The target is a cytoplasmic protein from Paenibacillus, or possibly one domain of it. Its site combines a helix near the N terminus, the polar loop that follows, and several segments from later in the chain.

Target sequence: MDADDAPSAFKQTKFASSYEARLHQTPSPNNKTVGFEGQRGETKCILKPPPDPELKKILDEAGINGINYKIGVPDFSPVAKAELEIDHMVGGVGSNGTKARTANFKQADIKFAEQLNNSPELASQFGLTPGKIKAGDIADVREELKLTWHELNDGKTIQLVPSEINSKFGHLGGVGEINAGAFEPGGFADN

Starting sequence of the 64-residue minibinder: QAFRSDAGMTPEERERQRRRLLRMLEEQFGVNPDHMEGNTNEDLLELLQFLRAAYGPRAARLAQ

The two are predicted to dock like this:
């Protein structure tokens, strides 16, 4: 697979995080819900028997039986409901980490509202009427439909994915890359 | 710090240990606790030990 055909998650070639930091945040062999078909962090992660019913429903509806990982990074694209770029992804730890994720989600909600206002078909898929959709409406839809913004490791791309997928298929994401130094001098996101 | 294995713990003790580990991981290294469902307390402890060895002083600076 060349880079032009790769999912957004697998196009990232530079990481501020170490491989070990990403690997240790993937599902472990002791995870009771999901497990890798082969090498941890490098193969498809599938449901362990008995399969979690909510995860199985989501995966079946997407026509897949698991989530592919490469170099400790999951590809959620097959279950993603939206994908966009935000201009100022931020990181932080503790309460600053919570504030950072909230700020990233607000950026994404704003941009997604703009997209839906320009796309009646897409807006209807989310039960929204275009014209006056605001970021708060997107946040409400995320809660109602159990969707979460997943920050990708490139420090700019964000995907709207089922919350159960995001939580059960463990990972270090874009905030983790920023915390590891992506924006510091010499980092891959340094401008 | 001394974290005991899950063997011999009550469910309440195990959950308290889990919350402490996740809090430390989030406070010290920004690990999102929402991404760690299904991993055991032993997995979380291993992660915490690794991150402290690799990134301790750097992560504290990022909290600013």
């Amino acid at each position: 697979m060349d880079a032009d055909d790769a999912p957004s998650a697998f196009k990232q070639t530079k990481f501020a995080s170490s491989y070990e930091a990403r690997l240790h945040q993937t599902p472990s062999p002791n995870n009771k819900t999901v497990g890798f078909e082969g090498q941890r962090g490098e193969t498809k992660c599938i449901l362990k028997p008995p399969p979690d019913p909510e995860l199985k429903k989501i995966l079946d509806e997407a026509g897949i039986n698991g989530i592919n990982y490469k170099i400790g990074v999951p590809d959620f694209s097959p279950v993603a409901k939206a994908e966009l770029e935000i201009d100022h992804m931020v990181g932080g730890v503790g309460s600053n980490g919570t504030k950072a994720r909230t700020a990233n989600f607000k950026q994404a909600d704003i941009k997604f509202a703009e997209q839906l206002n320009n796309s009646p078909e897409l807006a209807s898929q989310f039960g929204l009427t275009p014209g006056k959709i605001k970021a708060g409406d997107i946040a409400d839809v995320r809660e109602e439909l159990k969707l979460t913004w997943h920050e990708l490791n490139d420090g700019k791309t964000i995907q709207l994915v089922p919350s159960e997928i995001n939580s059960k298929f463990g990972h270090l994401g874009g905030v983790g890359e920023i915390n590891a130094g992506a924006f510091e001098p010499g980092g891959f996101a340094d401008n | 710090q001394a974290f005991r294995s899950d063997a011999g713990m009550t469910p309440e003790e195990r959950e308290r240990q889990r919350r402490r580990l996740l809090r430390m991981l989030e406070e010290q290294f920004g690990v999102n606790p929402d991404h760690m469902e299904g991993n055991t307390n032993e997995d979380l402890l291993e992660l915490l030990q690794f991150l402290r060895a690799a990134y301790g002083p750097r992560a504290a600076r990022l909290a600013q």

The binder meets this site with two helices and their connecting loop. Helix 1 reaches target Gly94 and Arg101, the loop touches target Asn31, Lys168 and His171, and helix 2 lies along target Ala21, His24 and Gln25. All structures and changes in binding are computational predictions, untested by experiment. Each design edits the binder's parent sequence, meaning the best one up to that point.

Changing glutamate 26 to valine, aspartate 43 to arginine and leucine 62 to glutamine gives a poorer predicted binder. In the parent, Glu26 in helix 1 forms a salt bridge with target Arg101, Asp43 in helix 2 hydrogen bonds to target Ser28, and Leu62 has no stable partner. Removing one negative charge and reversing another may disrupt these polar contacts, but the design cannot be placed reliably on the target.

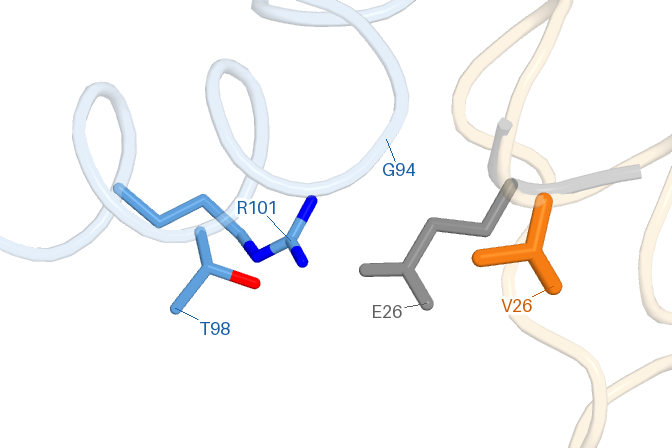
Glutamate 26 to valine near target Gly94, Thr98 and Arg101, with the old side chain gray, the new one orange and target residues blue. In every panel, a dashed line is a polar contact in that particular model; some don't hold up in repeat predictions, and the text doesn't count them.

A design with phenylalanine 29 to arginine, glycine 38 to aspartate and arginine 58 to phenylalanine is a poorer predicted binder. The parent's Phe29 and Arg58 only graze the target, while the backbone of loop residue Gly38 hydrogen bonds to target Asn31. A carboxylate may fit badly there, although the new binding geometry is too uncertain to tell.

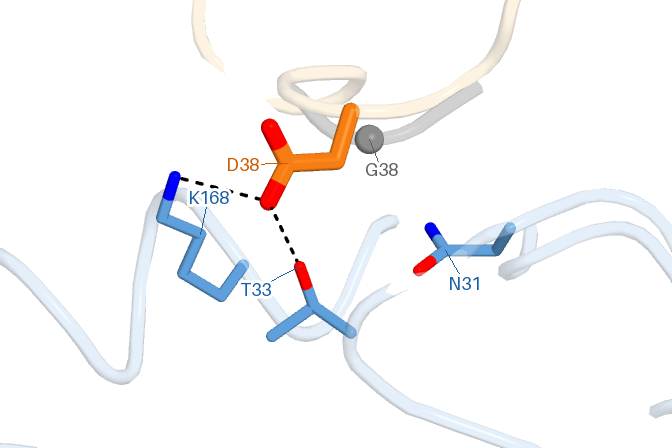
Glycine 38 to aspartate, with target Asn31, Thr33 and Lys168.

Valine 31 to alanine with leucine 47 to glutamine produces a much poorer predicted binder. Both original side chains, in the loop and helix 2 respectively, rest against target Gln25, and Leu47 also meets target His24. Losing hydrophobic surface from both could loosen this patch or the binder's fold; no dependable complex emerges to distinguish the two.

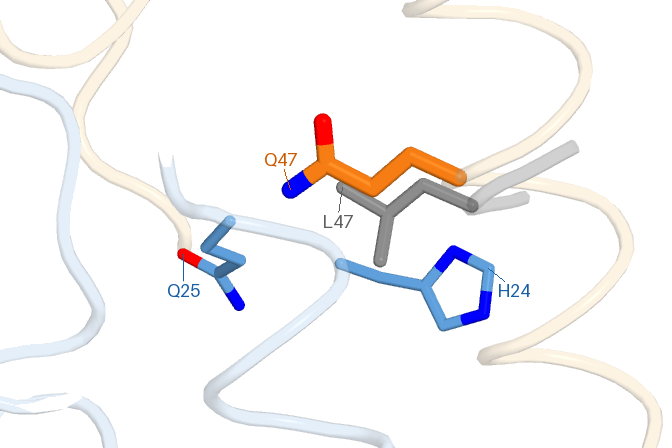
Leucine 47 to glutamine, with target His24 and Gln25.

With phenylalanine 29 to isoleucine and leucine 47 to methionine, the design is a poorer predicted binder. Position 29 stays peripheral in helix 1. The more flexible Met47 keeps target Gln25 but loses His24, and binder Val31 and Met36 also lose their packing against Gln25. New packing by binder Leu51 and Tyr55 apparently does not compensate.

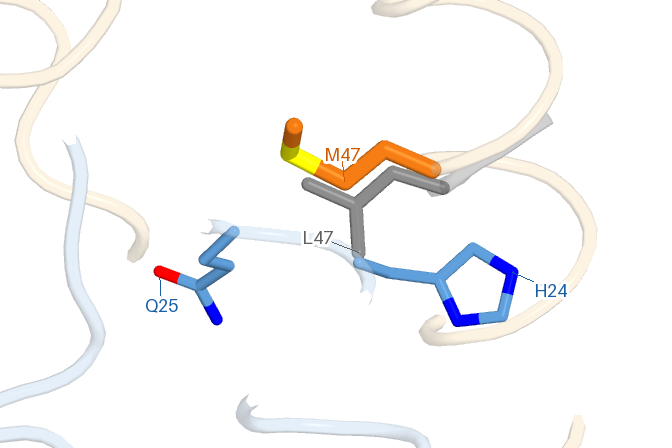
Leucine 47 to methionine, beside target His24 and Gln25.

Changing histidine 35 to glutamine and threonine 40 to glutamate gives a better predicted binder, which becomes the parent sequence. In the loop, His35 packs against and hydrogen bonds to target His171. Gln35 retains the packing and adds a main-chain pairing with that residue and a hydrogen bond to the target Leu172 backbone. Glu40 rests on target Asn30 as threonine does, while binder Gly38 loses its bond to target Asn31. A flexible amide plausibly suits the exposed backbone, though neither edit is tested alone.

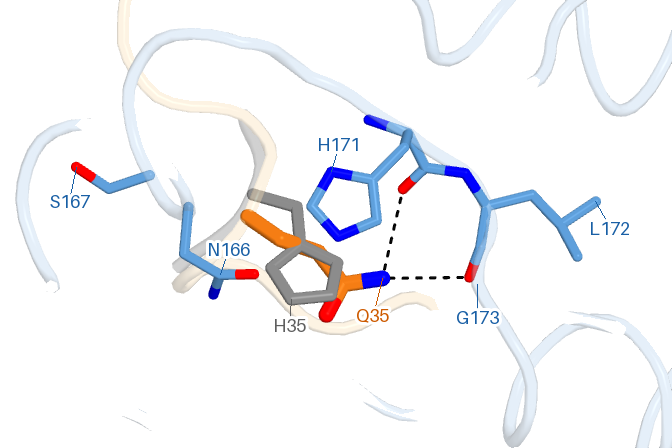
Histidine 35 to glutamine, with target Ser167, His171 and Leu172.

Glutamine 35 to threonine, glutamate 37 to threonine and asparagine 39 to glutamine together make a much poorer predicted binder. In the parent, these loop positions respectively bond to target His171 and Leu172, pair with target Lys168, and bond to target Thr26, Ser28 and Asn31. Short, branched threonines may limit reach or distort the loop, but the design has no reliable placement.

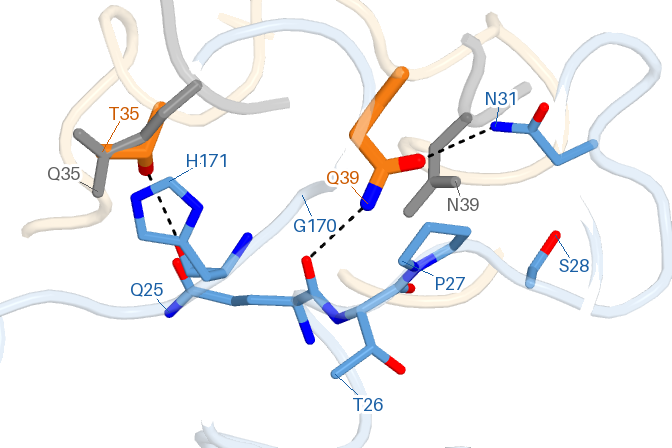
Asparagine 39 to glutamine and glutamine 35 to threonine, with target Thr26, Ser28, Asn31 and His171.

The combination of glycine 38 to serine and arginine 58 to tyrosine is a much poorer predicted binder. Ser38 replaces glancing contacts with hydrogen bonds to target Asn31 and Lys168. Position 58, in helix 2, moves from target Phe183 and Pro185 to Ile178, Asn179 and Ala180. The binder shifts, however, and its Gln35 loses the main-chain pairing with target His171 and the bond to Leu172, which may outweigh the local gains.

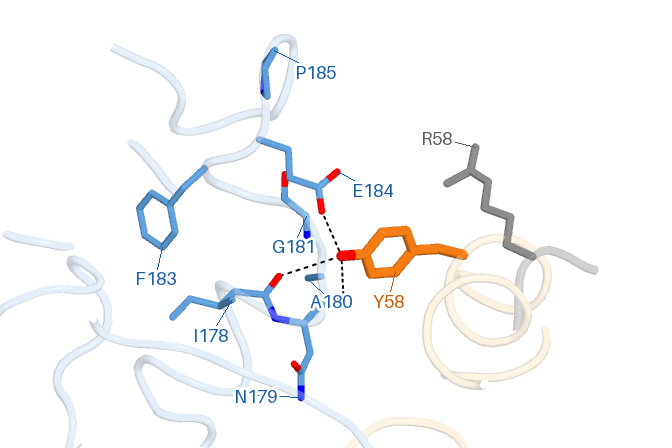
Arginine 58 to tyrosine, with target Ile178, Asn179, Ala180, Phe183 and Pro185.

Editing phenylalanine 29 to isoleucine and aspartate 43 to asparagine yields a much poorer predicted binder. The parent's Asp43 hydrogen bonds to target Ser28 and Asn30, whereas Phe29 has only marginal contact. Asparagine preserves size but removes charge, so the carboxylate may matter, or Phe29 may support the fold. The modelled complex is too uncertain to decide.

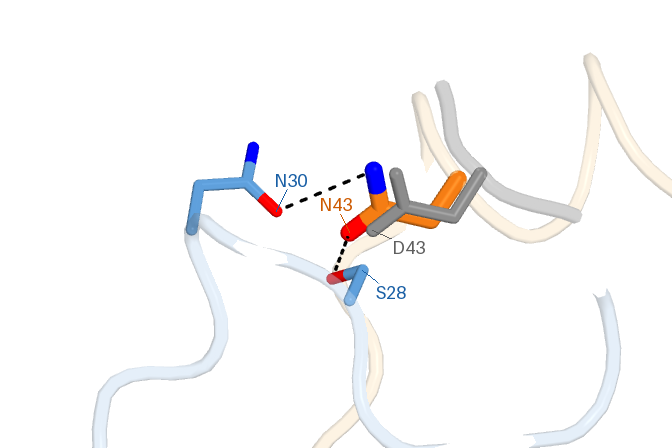
Aspartate 43 to asparagine, with target Ser28 and Asn30.

Glutamate 26 to alanine with asparagine 39 to glutamine gives a comparable predicted binder, and the parent stays. Ala26 gives up the salt bridge to target Arg101 but keeps its main-chain bond to target Gly94, and binder Gly30 now bonds to Arg101. Gln39 still reaches the backbone of target Thr26 and Ser28 but loses Asn31. The lost contacts appear dispensable or compensated.

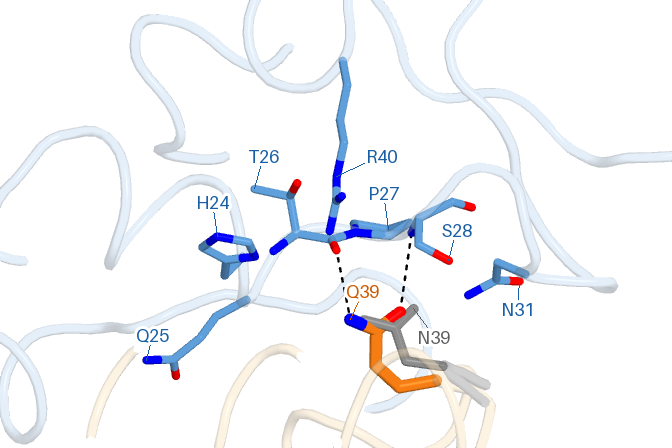
Asparagine 39 to glutamine, with target Thr26, Ser28 and Asn31.

A design carrying glutamate 26 to asparagine and glutamate 37 to glycine is a better predicted binder and becomes the parent sequence. Salt bridges to target Arg101 and Lys168 disappear, as does the packing of Glu37, yet the main-chain bonds to target Gly94 and Ser167 persist. Binder Asp34 gains a backbone hydrogen bond to target Ser167. Glycine's flexibility may let the loop settle more closely, although the edit at 26 could also contribute.

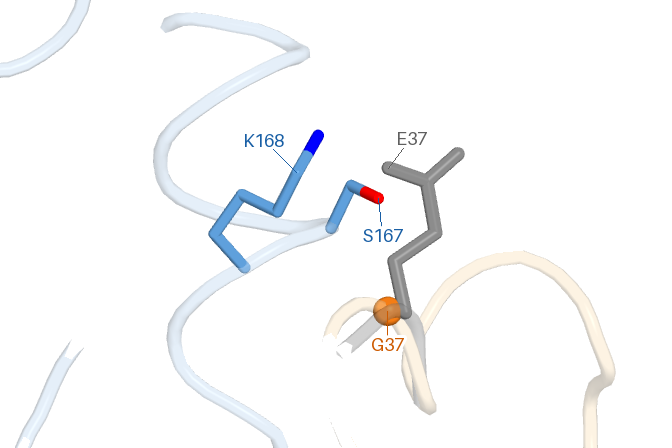
Glutamate 37 to glycine, with target Ser167 and Lys168.

Changing glutamate 40 to leucine, glutamate 42 to methionine and leucine 62 to glutamate makes a much poorer predicted binder. In this parent, Leu62 near the end of helix 2 sits against target Val93, Phe183, Phe188 and Ala189. Glu62 leaves that hydrophobic patch, as expected of a charged group. Leu40 loses target Asn30, Met42 gains only a slight touch on target Ser28, and binder Asp43 loses its bond to that serine. Either region could account for the decline.

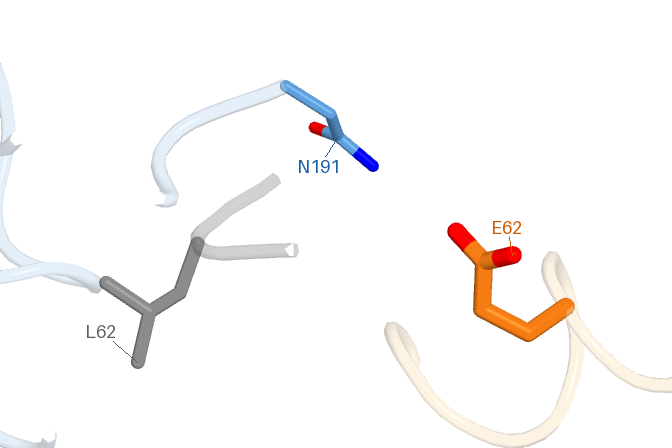
Leucine 62 to glutamate, with target Asn191 and the old binder laid onto the new pose.

With phenylalanine 50 to tyrosine and arginine 58 to glycine, the design is a similar predicted binder and is not kept. Tyr50 preserves the helix 2 ring's packing against target Glu20, Ala21 and His24 and adds a hydrogen bond to Ser18. Gly58 gives up a faint contact with target Phe183, and binder Leu62 loses target Phe183 and Phe188. Gains and losses may cancel.

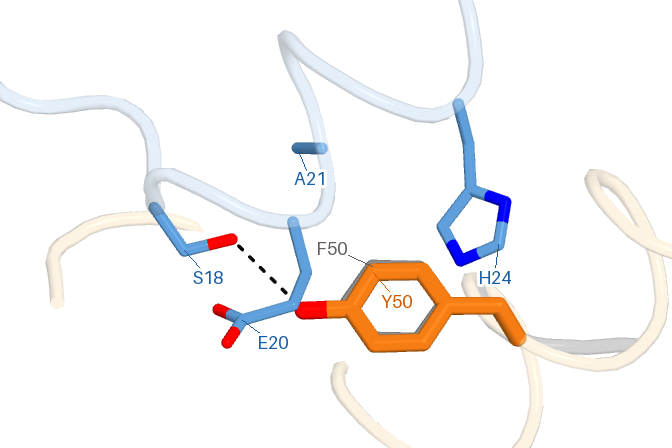
Phenylalanine 50 to tyrosine, with target Ser18, Glu20, Ala21 and His24.

Leucine 47 to alanine with leucine 62 to valine results in a poorer predicted binder. Ala47 retains target His24 but not Gln25, and Val62 retains target Phe183 and Phe188 but not Val93 or Ala189. The smaller side chains cover less surface, which may be costly in this parent.

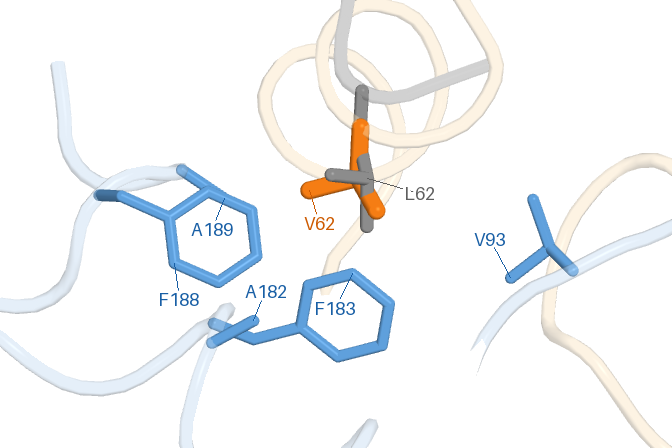
Leucine 62 to valine, with target Val93, Phe183, Phe188 and Ala189.

Glycine 38 to serine, asparagine 39 to valine and arginine 58 to tyrosine together give a better predicted binder, and all are carried forward. Where glycine merely brushes the target, Ser38 packs against target Pro27, Asn31 and Lys168 and hydrogen bonds to the backbone of Ser28, Lys168 and Gly170. Val39 trades asparagine's hydrogen bonds for packing against target Gln25, and binder Glu40 gains bonds to target Ser28 and Asn31. Tyr58 rests on target Gly181, replacing a faint contact with Phe183. The same serine and tyrosine were unfavorable earlier, so their value seems to depend on Val39, on the intervening edits at 26 and 37, or on both.

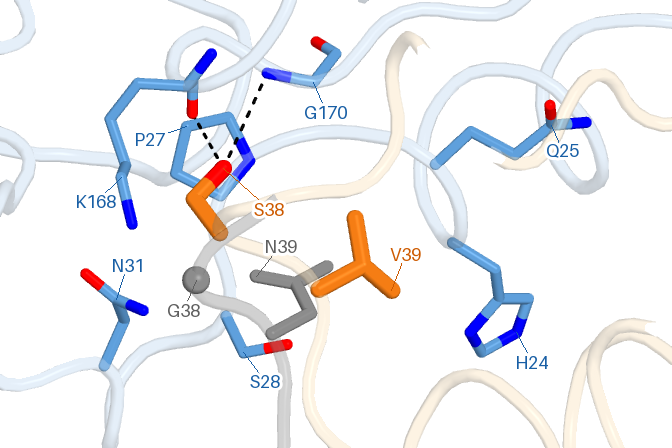
Glycine 38 to serine and asparagine 39 to valine, with target Gln25, Pro27, Ser28, Asn31, Lys168 and Gly170.

Editing phenylalanine 29 to histidine, aspartate 43 to serine and phenylalanine 50 to histidine produces a much poorer predicted binder. The parent's Asp43 now bonds to target His24 and Ser28 and forms a salt bridge with Arg40, while Phe50 covers target Glu20 and Ala21 and Phe29 remains peripheral. Losing the charge and making both rings more polar are plausible causes, but no trustworthy complex is obtained.

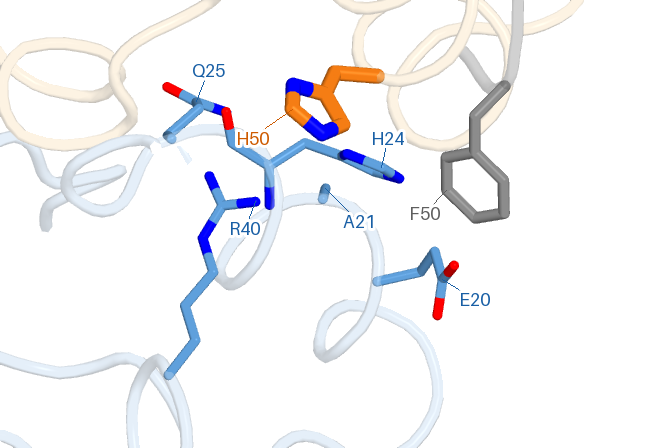
Phenylalanine 50 to histidine, with the variant laid onto the earlier design's pose beside target Glu20, Ala21 and His24.

A design with leucine 47 to alanine and leucine 62 to glycine is a comparable predicted binder, leaving the parent unchanged. Leu47 packs against target Ala21, His24 and Gln25, and Leu62 against target Val93 and Asn179; their replacements scarcely reach the target. Binder Phe29 gains a backbone bond to target Asn179. These contacts do not readily explain the tolerance, though the remodelled loop may reduce reliance on both leucines.

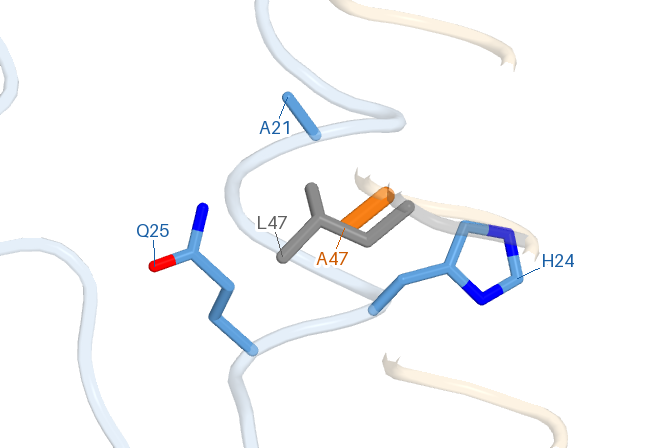
Leucine 47 to alanine, with target Ala21, His24 and Gln25.

Methionine 36 to phenylalanine with tyrosine 55 to leucine is a much poorer predicted binder. Phe36 keeps methionine's contact with target Gln25, but nearby binder Ser38 loses its packing against target Pro27 and its main-chain bond to Ser28. In helix 2, Leu55 loses tyrosine's bond to the target Ser17 backbone and its contact with Ala180. The rigid ring may displace the loop, and the missing hydroxyl may release the helix.

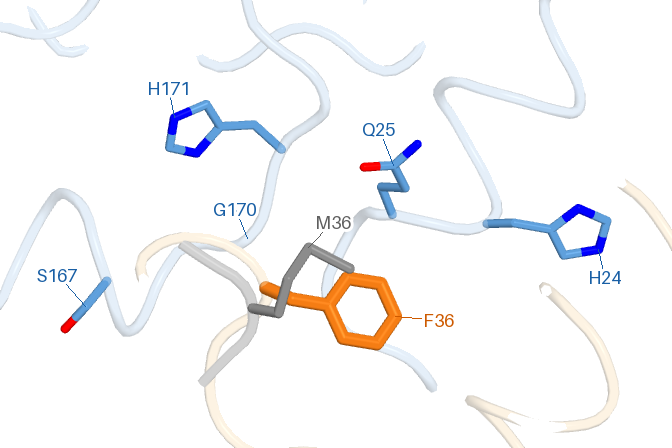
Methionine 36 to phenylalanine, with target Gln25, Ser167, Gly170 and His171.

Changing serine 38 to glycine, glutamate 40 to serine and tyrosine 58 to arginine gives a poorer predicted binder. Gly38 bonds to target Ser28 and Asn31 but no longer reaches Lys168 or Gly170. Ser40 bonds to target Ser28 without glutamate's broader packing, and Arg58 loses target Gly181. A weaker bridge between the target's segments is one likely contributor.

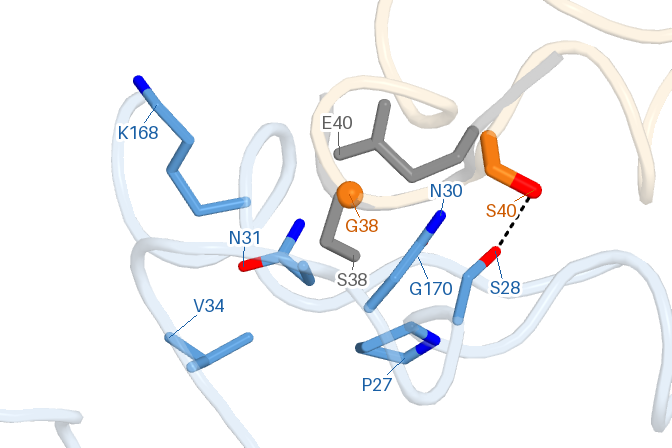
Serine 38 to glycine and glutamate 40 to serine, with target Ser28, Asn30, Asn31, Lys168 and Gly170.

The best design overall has this sequence: QAFRSDAGMTPEERERQRRRLLRMLNEQFGVNPDQMGSVENEDLLELLQFLRAAYGPYAARLAQ

It carries Asn26, Gln35, Gly37, Ser38, Val39, Glu40 and Tyr58, and is a much better predicted binder than the start, with a confidently modelled interface.

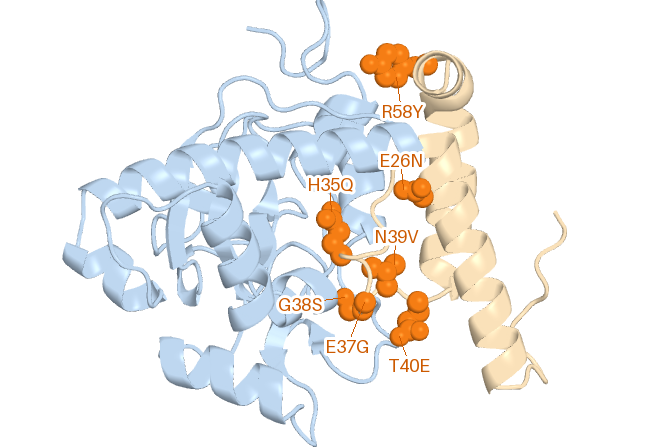
The whole final complex, with the target pale blue, the binder pale orange and side chains that differ from the start as orange spheres.

The predictions favor a binder loop that hydrogen bonds to exposed target backbone. This means a flexible amide at 35 for target His171 and Leu172, glycine at 37, and a small hydroxyl side chain at 38 between target Ser28 and Lys168, accompanied by a compact hydrophobic residue at 39 and glutamate at 40. In helix 2, they favor aspartate at 43 facing target Ser28 and Arg40, phenylalanine or tyrosine at 50, and tyrosine at 55. Salt bridges from binder positions 26 and 37 appear unnecessary, and the leucines at 47 and 62 seem to matter less once the loop is remodelled.

Because edits come in groups, these preferences are inferences. The predictions disfavor designs that replace binder Phe29 or Asp43, put polar side chains at 47 or 62, pair a bulky ring at 36 with loss of Tyr55, or introduce Ser38 and Tyr58 without the accompanying loop edits.